User: A tryptophan sits among the small and aliphatic residues of this site on a secreted protein from an unclassified Streptomyces. How does my minibinder meet it?

The target: MRIKRSLGAAAVLATAVTALAVPQAEAGQAAPAPASVQAKSPTVSPSTGHAPIYNDAGLISCQVGSLCTAVWDPARGQWRVDRFEKCGTYYLSYWEGAGTYINNQTGGAVGKFIRADETSKKAPADNKSHPINWSEFWSIKPC

The starting binder: QYEEFEEEDDDFEVRYHEDDEDGEIIIINASPRSDNNPDQTQYALIVPASASREEIRAKLEAFLEEIRRQQ

Computed backbone of the complex, before any changes:
Amino acid sequence: MRIKRSLGAAAVLATAVTALAVPQAEAGQAAPAPASVQAKSPTVSPSTGHAPIYNDAGLISCQVGSLCTAVWDPARGQWRVDRFEKCGTYYLSYWEGAGTYINNQTGGAVGKFIRADETSKKAPADNKSHPINWSEFWSIKPC
Amino acid sequence: QYEEFEEEDDDFEVRYHEDDEDGEIIIINASPRSDNNPDQTQYALIVPASASREEIRAKLEAFLEEIRRQQ
């Protein structure tokens, strides 16, 4: 739902009051930014067992047996690629924006990307890359 | 959707995935032909949707050369 914030002349006058308060237009909320939160690197916990790969070019190599993901790291200016091989639940922090995934697992594995409300997007092992907006997902179950 | 256009490479099957969802990216799938990829590794290239076709082609060529070097 895309709600316009402009509600007549009064709203226009109030806009000047928030001149420097970085309006975070995406959320449209007051910015209760804790310390140090600016461009944030995406992270995953627990470790997948593989170090993330960072690259500028958006290159993804996904070996058979893995679910692979790419998310933009705005603090680095690079794509972060993670490789998930083991079943389990991996929790995402600061994964936002457009990216991609490839489920190249075997055995008919079905990955799940889990939202805050516990609904999920299924990712069958079709060995193709797919777009995804990471902003809505809080965890990944590769299998 | 049309699949008539293919960028053939001797070592790779390349398909342009021009997704019209309102994403800011274009995804290009590059699958090594099966005789060069018995392990079925899958490759993808993400480019900004604003990239020109020349930029996409240059990135793709660099990408395929890099994959060849890793083989």

Advisor: Binder Ile25 and Ile46 lie against that residue, target Trp79. Nearby, binder Gln42, Ala44 and Ile46 pair their backbones with target Cys62, Ile60 and Gly58. Every structure and outcome here is computed, not measured, with effects judged by comparing predicted interfaces. Mutations are always in the binder, and each design is compared with its parent, the best so far.

User: How do asparagine 29 to histidine, aspartate 39 to glutamine and alanine 44 to arginine affect the favourability of binding?

Advisor: It drops sharply in the prediction, and no reliable pose emerges. In the parent, Asn29 hydrogen-bonds to target Ser129, Asp39 grazes target Val64, and Ala44 rests on target Ile60. Arginine may be too bulky for the paired strands, though no mutation is isolated.

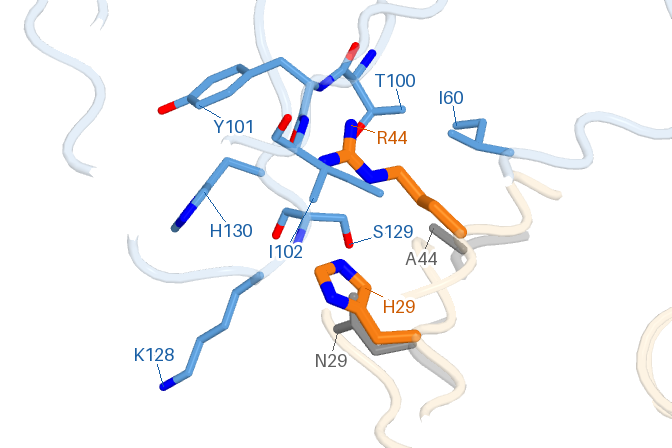
Alanine 44 to arginine and asparagine 29 to histidine, overlaid on the parent's pose near target Ile60 and Ser129, with old side chains gray, new ones orange and target residues blue. Only one of the repeated predictions is pictured each time, with dashes for its possible hydrogen bonds; the text follows the consensus of the predictions, so the two can differ.

User: Do glutamine 42 to serine and lysine 59 to tryptophan strengthen, weaken or preserve binding?

Advisor: They weaken it, by this estimate, leaving the pose uncertain. Gln42 reaches target Ile102, Asn104 and Asn127, which serine is probably too short to span. Helix residue Lys59 only brushes target Ala57, but a bulky replacement could also interfere.

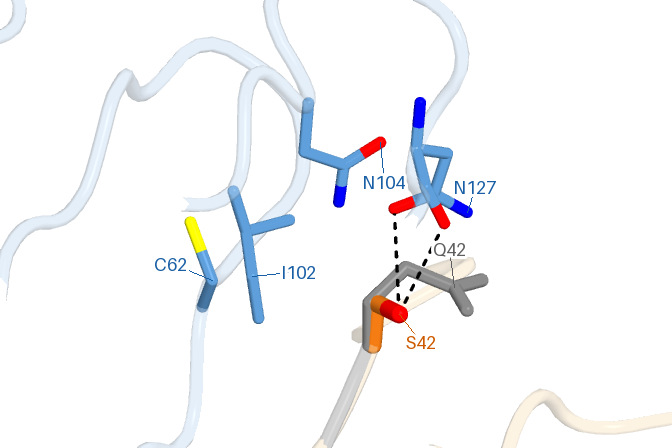
Glutamine 42 to serine, beside target Ile102, Asn104 and Asn127.

User: A colleague and I disagree: with aspartate 19 to tyrosine and glutamine 42 to methionine, is binding poorer?

Advisor: No, predicted binding is comparable. Where Asp19 skims target Pro131, tyrosine covers target Ala98, Pro131 and Ile132 and hydrogen-bonds to the Asn133 backbone. Met42 keeps the strand pairing but loses target Ile102. Gain and loss may cancel.

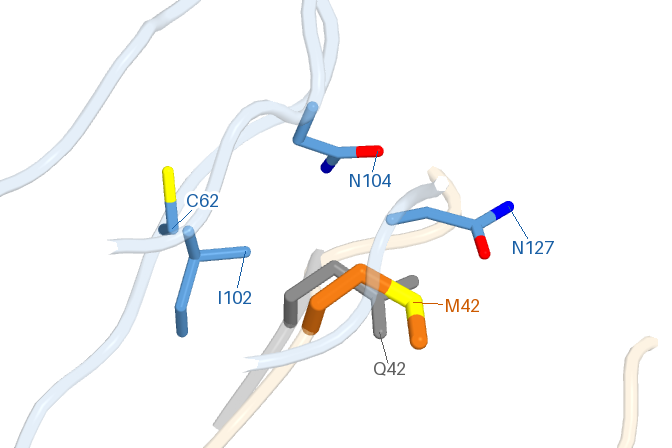
Glutamine 42 to methionine, near target Cys62 and Ile102.

User: Describe binding with aspartate 22 to asparagine and glutamine 40 to threonine.

Advisor: It is modelled as tighter, and this design becomes the parent. Loop residue 22 loses its charge and begins to touch target Asn133. Thr40 keeps the backbone hydrogen bond to target Asn104. These small contact changes don't reveal which mutation helps.

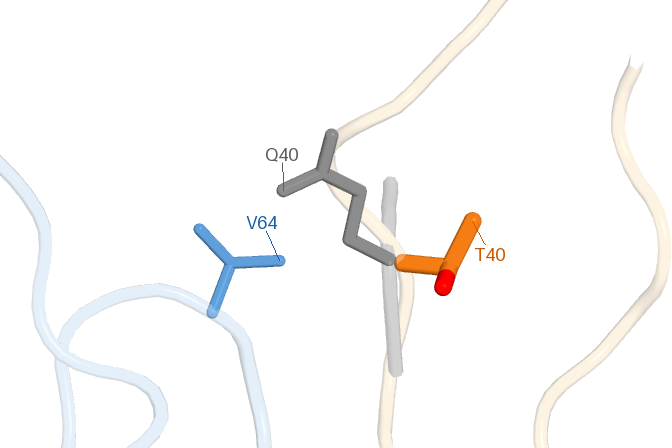
Glutamine 40 to threonine, near target Val64.

User: Would I regret ordering tyrosine 16 to phenylalanine, alanine 44 to glycine and alanine 49 to phenylalanine?

Advisor: Probably; predicted binding gets worse. Positions 16 and 49 make no lasting target contact. Gly44 still pairs with target Ile60 but no longer packs against it, and binder Ile27, Leu45 and Ile46 lose contacts too. Glycine's flexibility may loosen the strand.

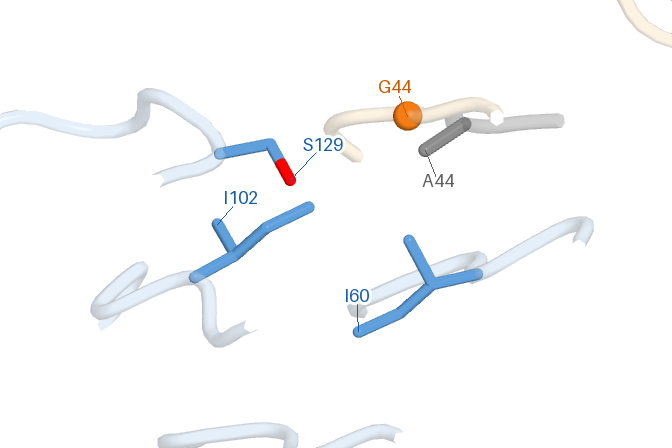
Alanine 44 to glycine, beside target Ile60.

User: What happens to the favourability of binding with isoleucine 27 to valine and proline 38 to lysine?

Advisor: It is essentially unaffected in the model, so the parent stays. Valine, also beta-branched, retains isoleucine's packing on target Thr100 and Pro131. Loop position 38 stays clear of the target.

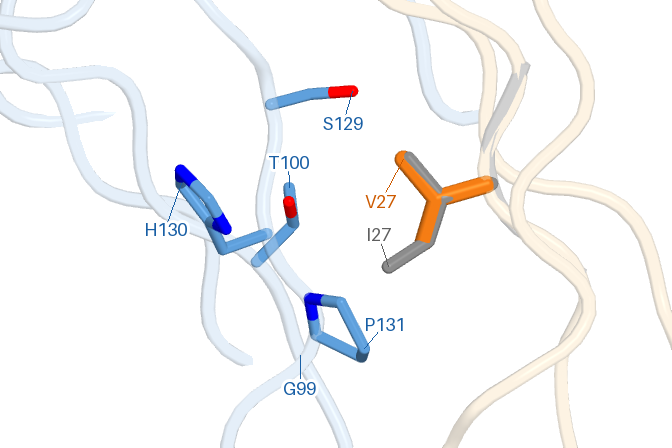
Isoleucine 27 to valine, against target Thr100 and Pro131.

User: What is your estimate for isoleucine 25 to leucine with leucine 64 to arginine?

Advisor: Weaker binding, by this estimate. Leu25 keeps target Ala98 but trades Gly99 for Trp79, and the pose shifts, separating binder Leu45 from target Leu59. Position 64 is off the interface, although a charge there could disturb the helix's packing.

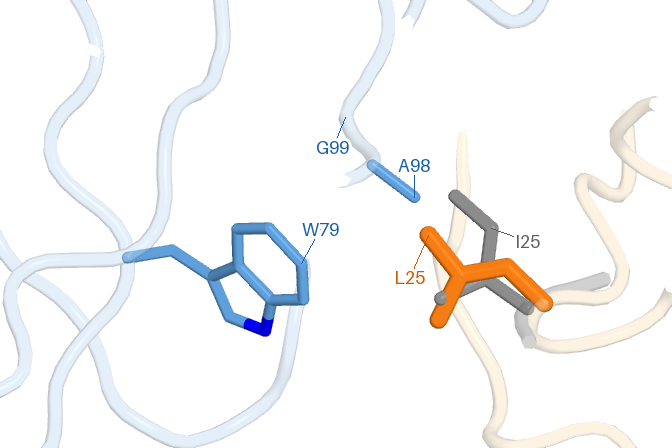
Isoleucine 25 to leucine, near target Trp79, Ala98 and Gly99.

User: Can you settle whether asparagine 29 to isoleucine with isoleucine 56 to leucine binds more poorly?

Advisor: It does, in the prediction. The binder adopts a different pose, with residue 29 leaving target Ser129 for target Leu13. Helix position 56 contacts the target in neither design. A polar side chain plausibly suits the serine better.

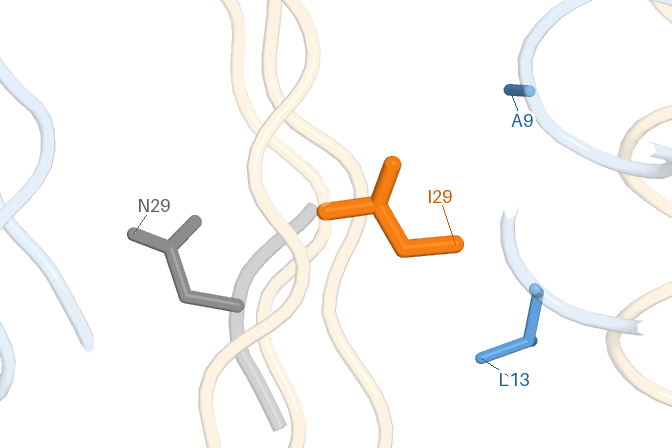
Asparagine 29 to isoleucine, with target Ala9 and Leu13.

User: How does tyrosine 16 to proline with glutamine 42 to tyrosine compare with the parent?

Advisor: It is predicted to bind far more weakly. Tyr42 keeps its backbone bond to target Cys62 but loses Ile102, and the pose moves. Methionine loses that contact too without an overall penalty, so I suspect the ring's bulk, or Pro16, which is off the interface but could break its strand.

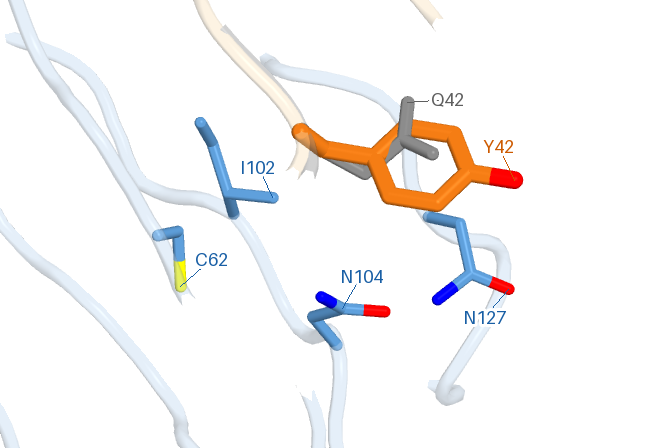
Glutamine 42 to tyrosine, near target Ile102, Asn104 and Asn127.

User: Would I regret phenylalanine 5 to glutamine, glutamine 42 to leucine and arginine 57 to valine?

Advisor: Probably; modelled binding is much worse. The pose shifts, yet Leu42 keeps glutamine's target partners, and positions 5 and 57 have none. The contacts don't explain this drop.

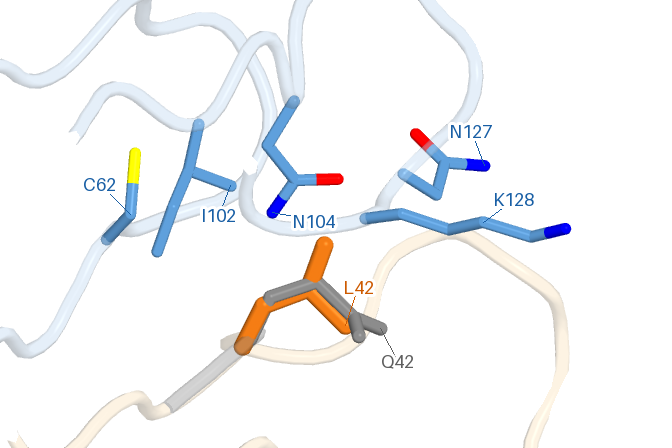
Glutamine 42 to leucine, among target Cys62, Ile102, Asn104 and Asn127.

User: How is favourability affected by histidine 17 to leucine, isoleucine 27 to leucine and isoleucine 46 to leucine?

Advisor: It goes down, as computed. Leu17 forfeits histidine's hydrogen bonds to target Ser129. Leu27 spreads onto target Ser129 and His130, and Leu46 adds target Gly99, but the pose shifts and binder Leu45 leaves target Leu59. Wider contact need not mean a better fit.

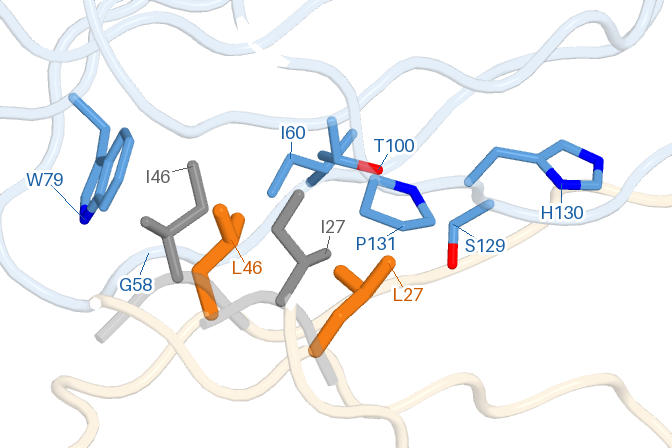
Isoleucine 46 to leucine and isoleucine 27 to leucine, near target Trp79, Thr100 and Pro131.

User: Do glutamate 8 to threonine, glutamate 18 to leucine and isoleucine 46 to leucine strengthen, weaken or preserve binding?

Advisor: They preserve it, by this estimate, and the parent stays. Positions 8 and 18 are off the interface, while Leu46 retains target Gly58, Ile60, Trp79 and Thr100. That suggests the previous design suffers from its mutations at 17 or 27.

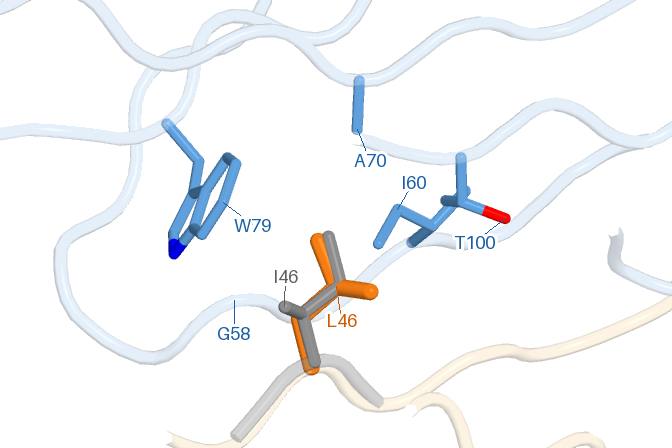
Isoleucine 46 to leucine, beside target Ile60, Trp79 and Thr100.

User: My colleague wonders about glutamate 8 to arginine, glutamate 24 to arginine and arginine 57 to methionine. Is binding poorer?

Advisor: Yes, much poorer in the prediction. Glu24 rests on target Ala98, whereas arginine loses that contact, and the pose shifts. Positions 8 and 57 don't touch the target, but all three mutations alter charge, so the cause is unresolved.

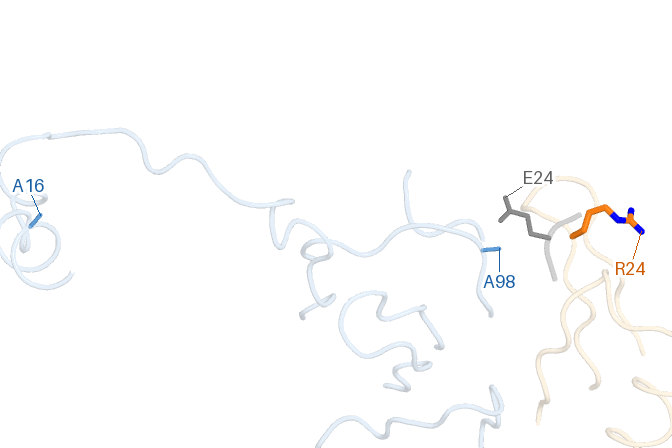
Glutamate 24 to arginine, with target Ala16 and Ala98.

User: Describe binding with histidine 17 to glutamate, asparagine 37 to glycine and proline 38 to lysine.

Advisor: It is predicted to be tighter, making this the new parent. Residue 17 exchanges hydrogen bonds to target Ser129 for packing on target Pro131, so those bonds appear dispensable. Gly37 and Lys38 make no target contact but may relax their loop. In the shifted pose, binder Gln70 hydrogen-bonds to target Ser61, while binder Leu45 slips off target Leu59.

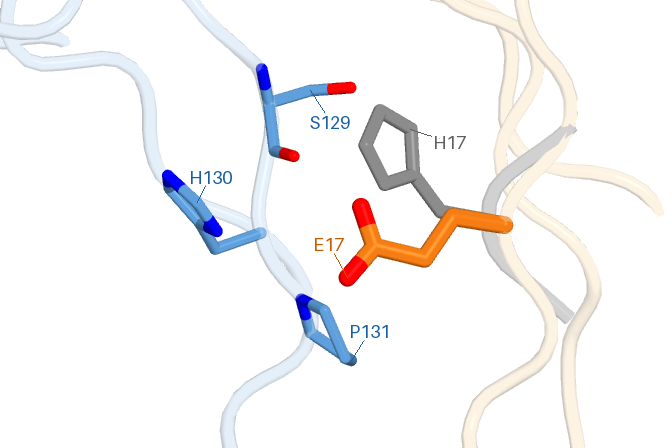
Histidine 17 to glutamate, near target Ser129 and Pro131.

User: Would I regret leucine 45 to threonine with isoleucine 46 to asparagine?

Advisor: No, predicted binding improves, and this becomes the parent. Leu45 only grazes the target, whereas threonine hydrogen-bonds to the backbone of target Ala57, as binder Lys59 now does too. Asn46 keeps target Trp79 but gives up Ile60, Thr100 and the Gly58 backbone bond. Polar groups may suit this loop's exposed backbone, though neither mutation appears alone.

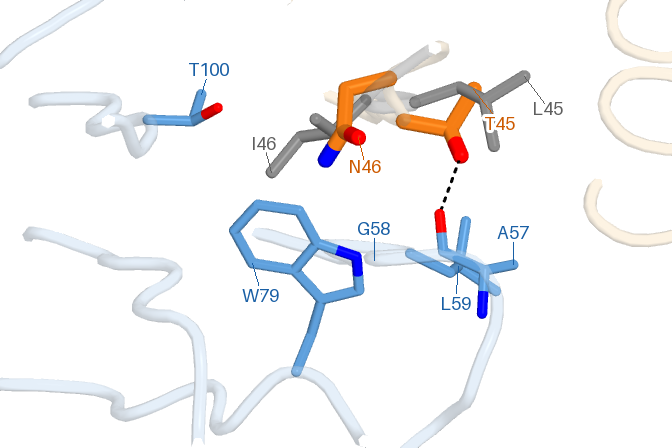
Isoleucine 46 to asparagine and leucine 45 to threonine, near target Ala57, Gly58 and Trp79.

User: How does favourability respond to aspartate 20 to asparagine, asparagine 22 to aspartate and tyrosine 43 to asparagine?

Advisor: It falls steeply in the model, with no dependable pose. In the parent, Asp20 is off the interface, Asn22 hydrogen-bonds to target Asn133, and Tyr43 lies on target Ser61. Earlier designs hold a pose with Asp22, which points tentatively to the lost ring.

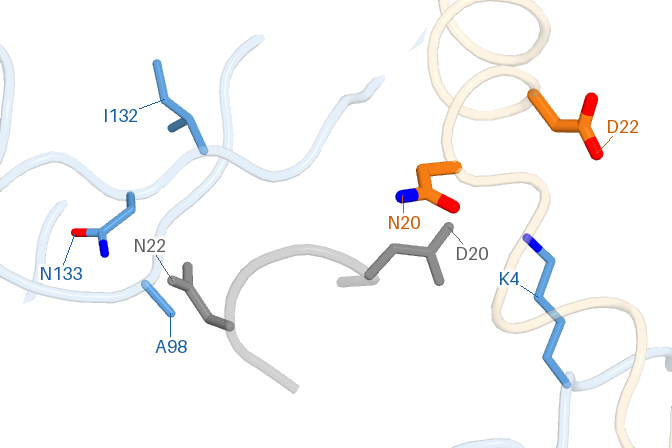
Asparagine 22 to aspartate and aspartate 20 to asparagine, overlaid on the parent's pose near target Asn133.

User: What is your estimate for glutamate 3 to arginine with tyrosine 43 to alanine?

Advisor: Much weaker binding, by this estimate, again without a trustworthy pose. Glu3 has no target partner, while alanine removes the ring covering target Ser61. That strengthens the case for Tyr43, without isolating it.

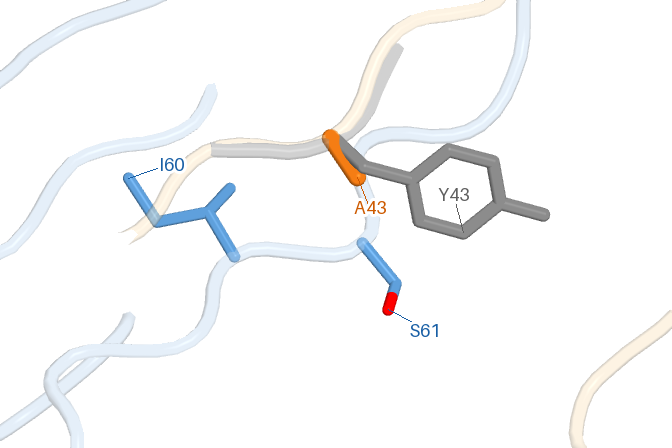
Tyrosine 43 to alanine, overlaid on the parent's pose beside target Ile60 and Ser61.

User: Which design comes out best, and what does this target want?

Advisor: The best carries Glu17, Asn22, Gly37, Lys38, Thr40, Thr45 and Asn46. Its interface is confidently modelled, and its predicted binding is far better than the starting design's.

Its sequence: QYEEFEEEDDDFEVRYEEDDENGEIIIINASPRSDNGKDTTQYATNVPASASREEIRAKLEAFLEEIRRQQ

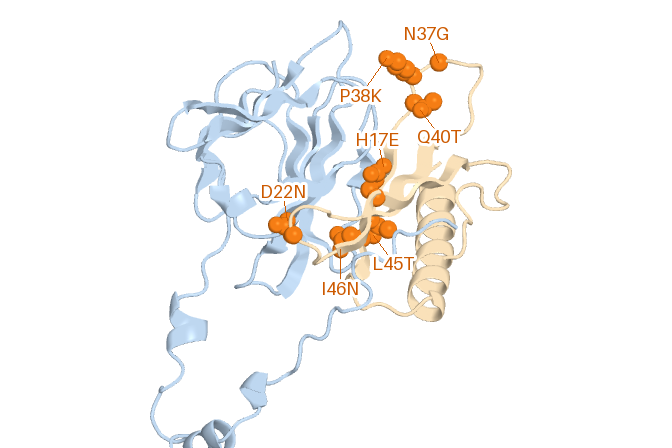
The whole final complex, with the target pale blue, the binder pale orange and the mutated side chains as orange spheres.

The predictions favor a binder strand paired with target Ile60 and Cys62, carrying glutamine at 42, tyrosine at 43 and a small alanine at 44. They favor polar Thr45 and Asn46 together beside target Ala57 and Trp79. On the neighbouring strand, they favor beta-branched hydrophobic residues at 25 and 27 over target Ala98 to Thr100 and Pro131. Binder Asn29 and Asn22 supply hydrogen bonds to target Ser129 and Asn133.

Since mutations come in groups, the cautions are tentative: avoid shrinking Tyr43, putting glycine or arginine at 44, making 29 hydrophobic, placing arginine at 24 or proline at 16, and using serine, leucine or tyrosine at 42.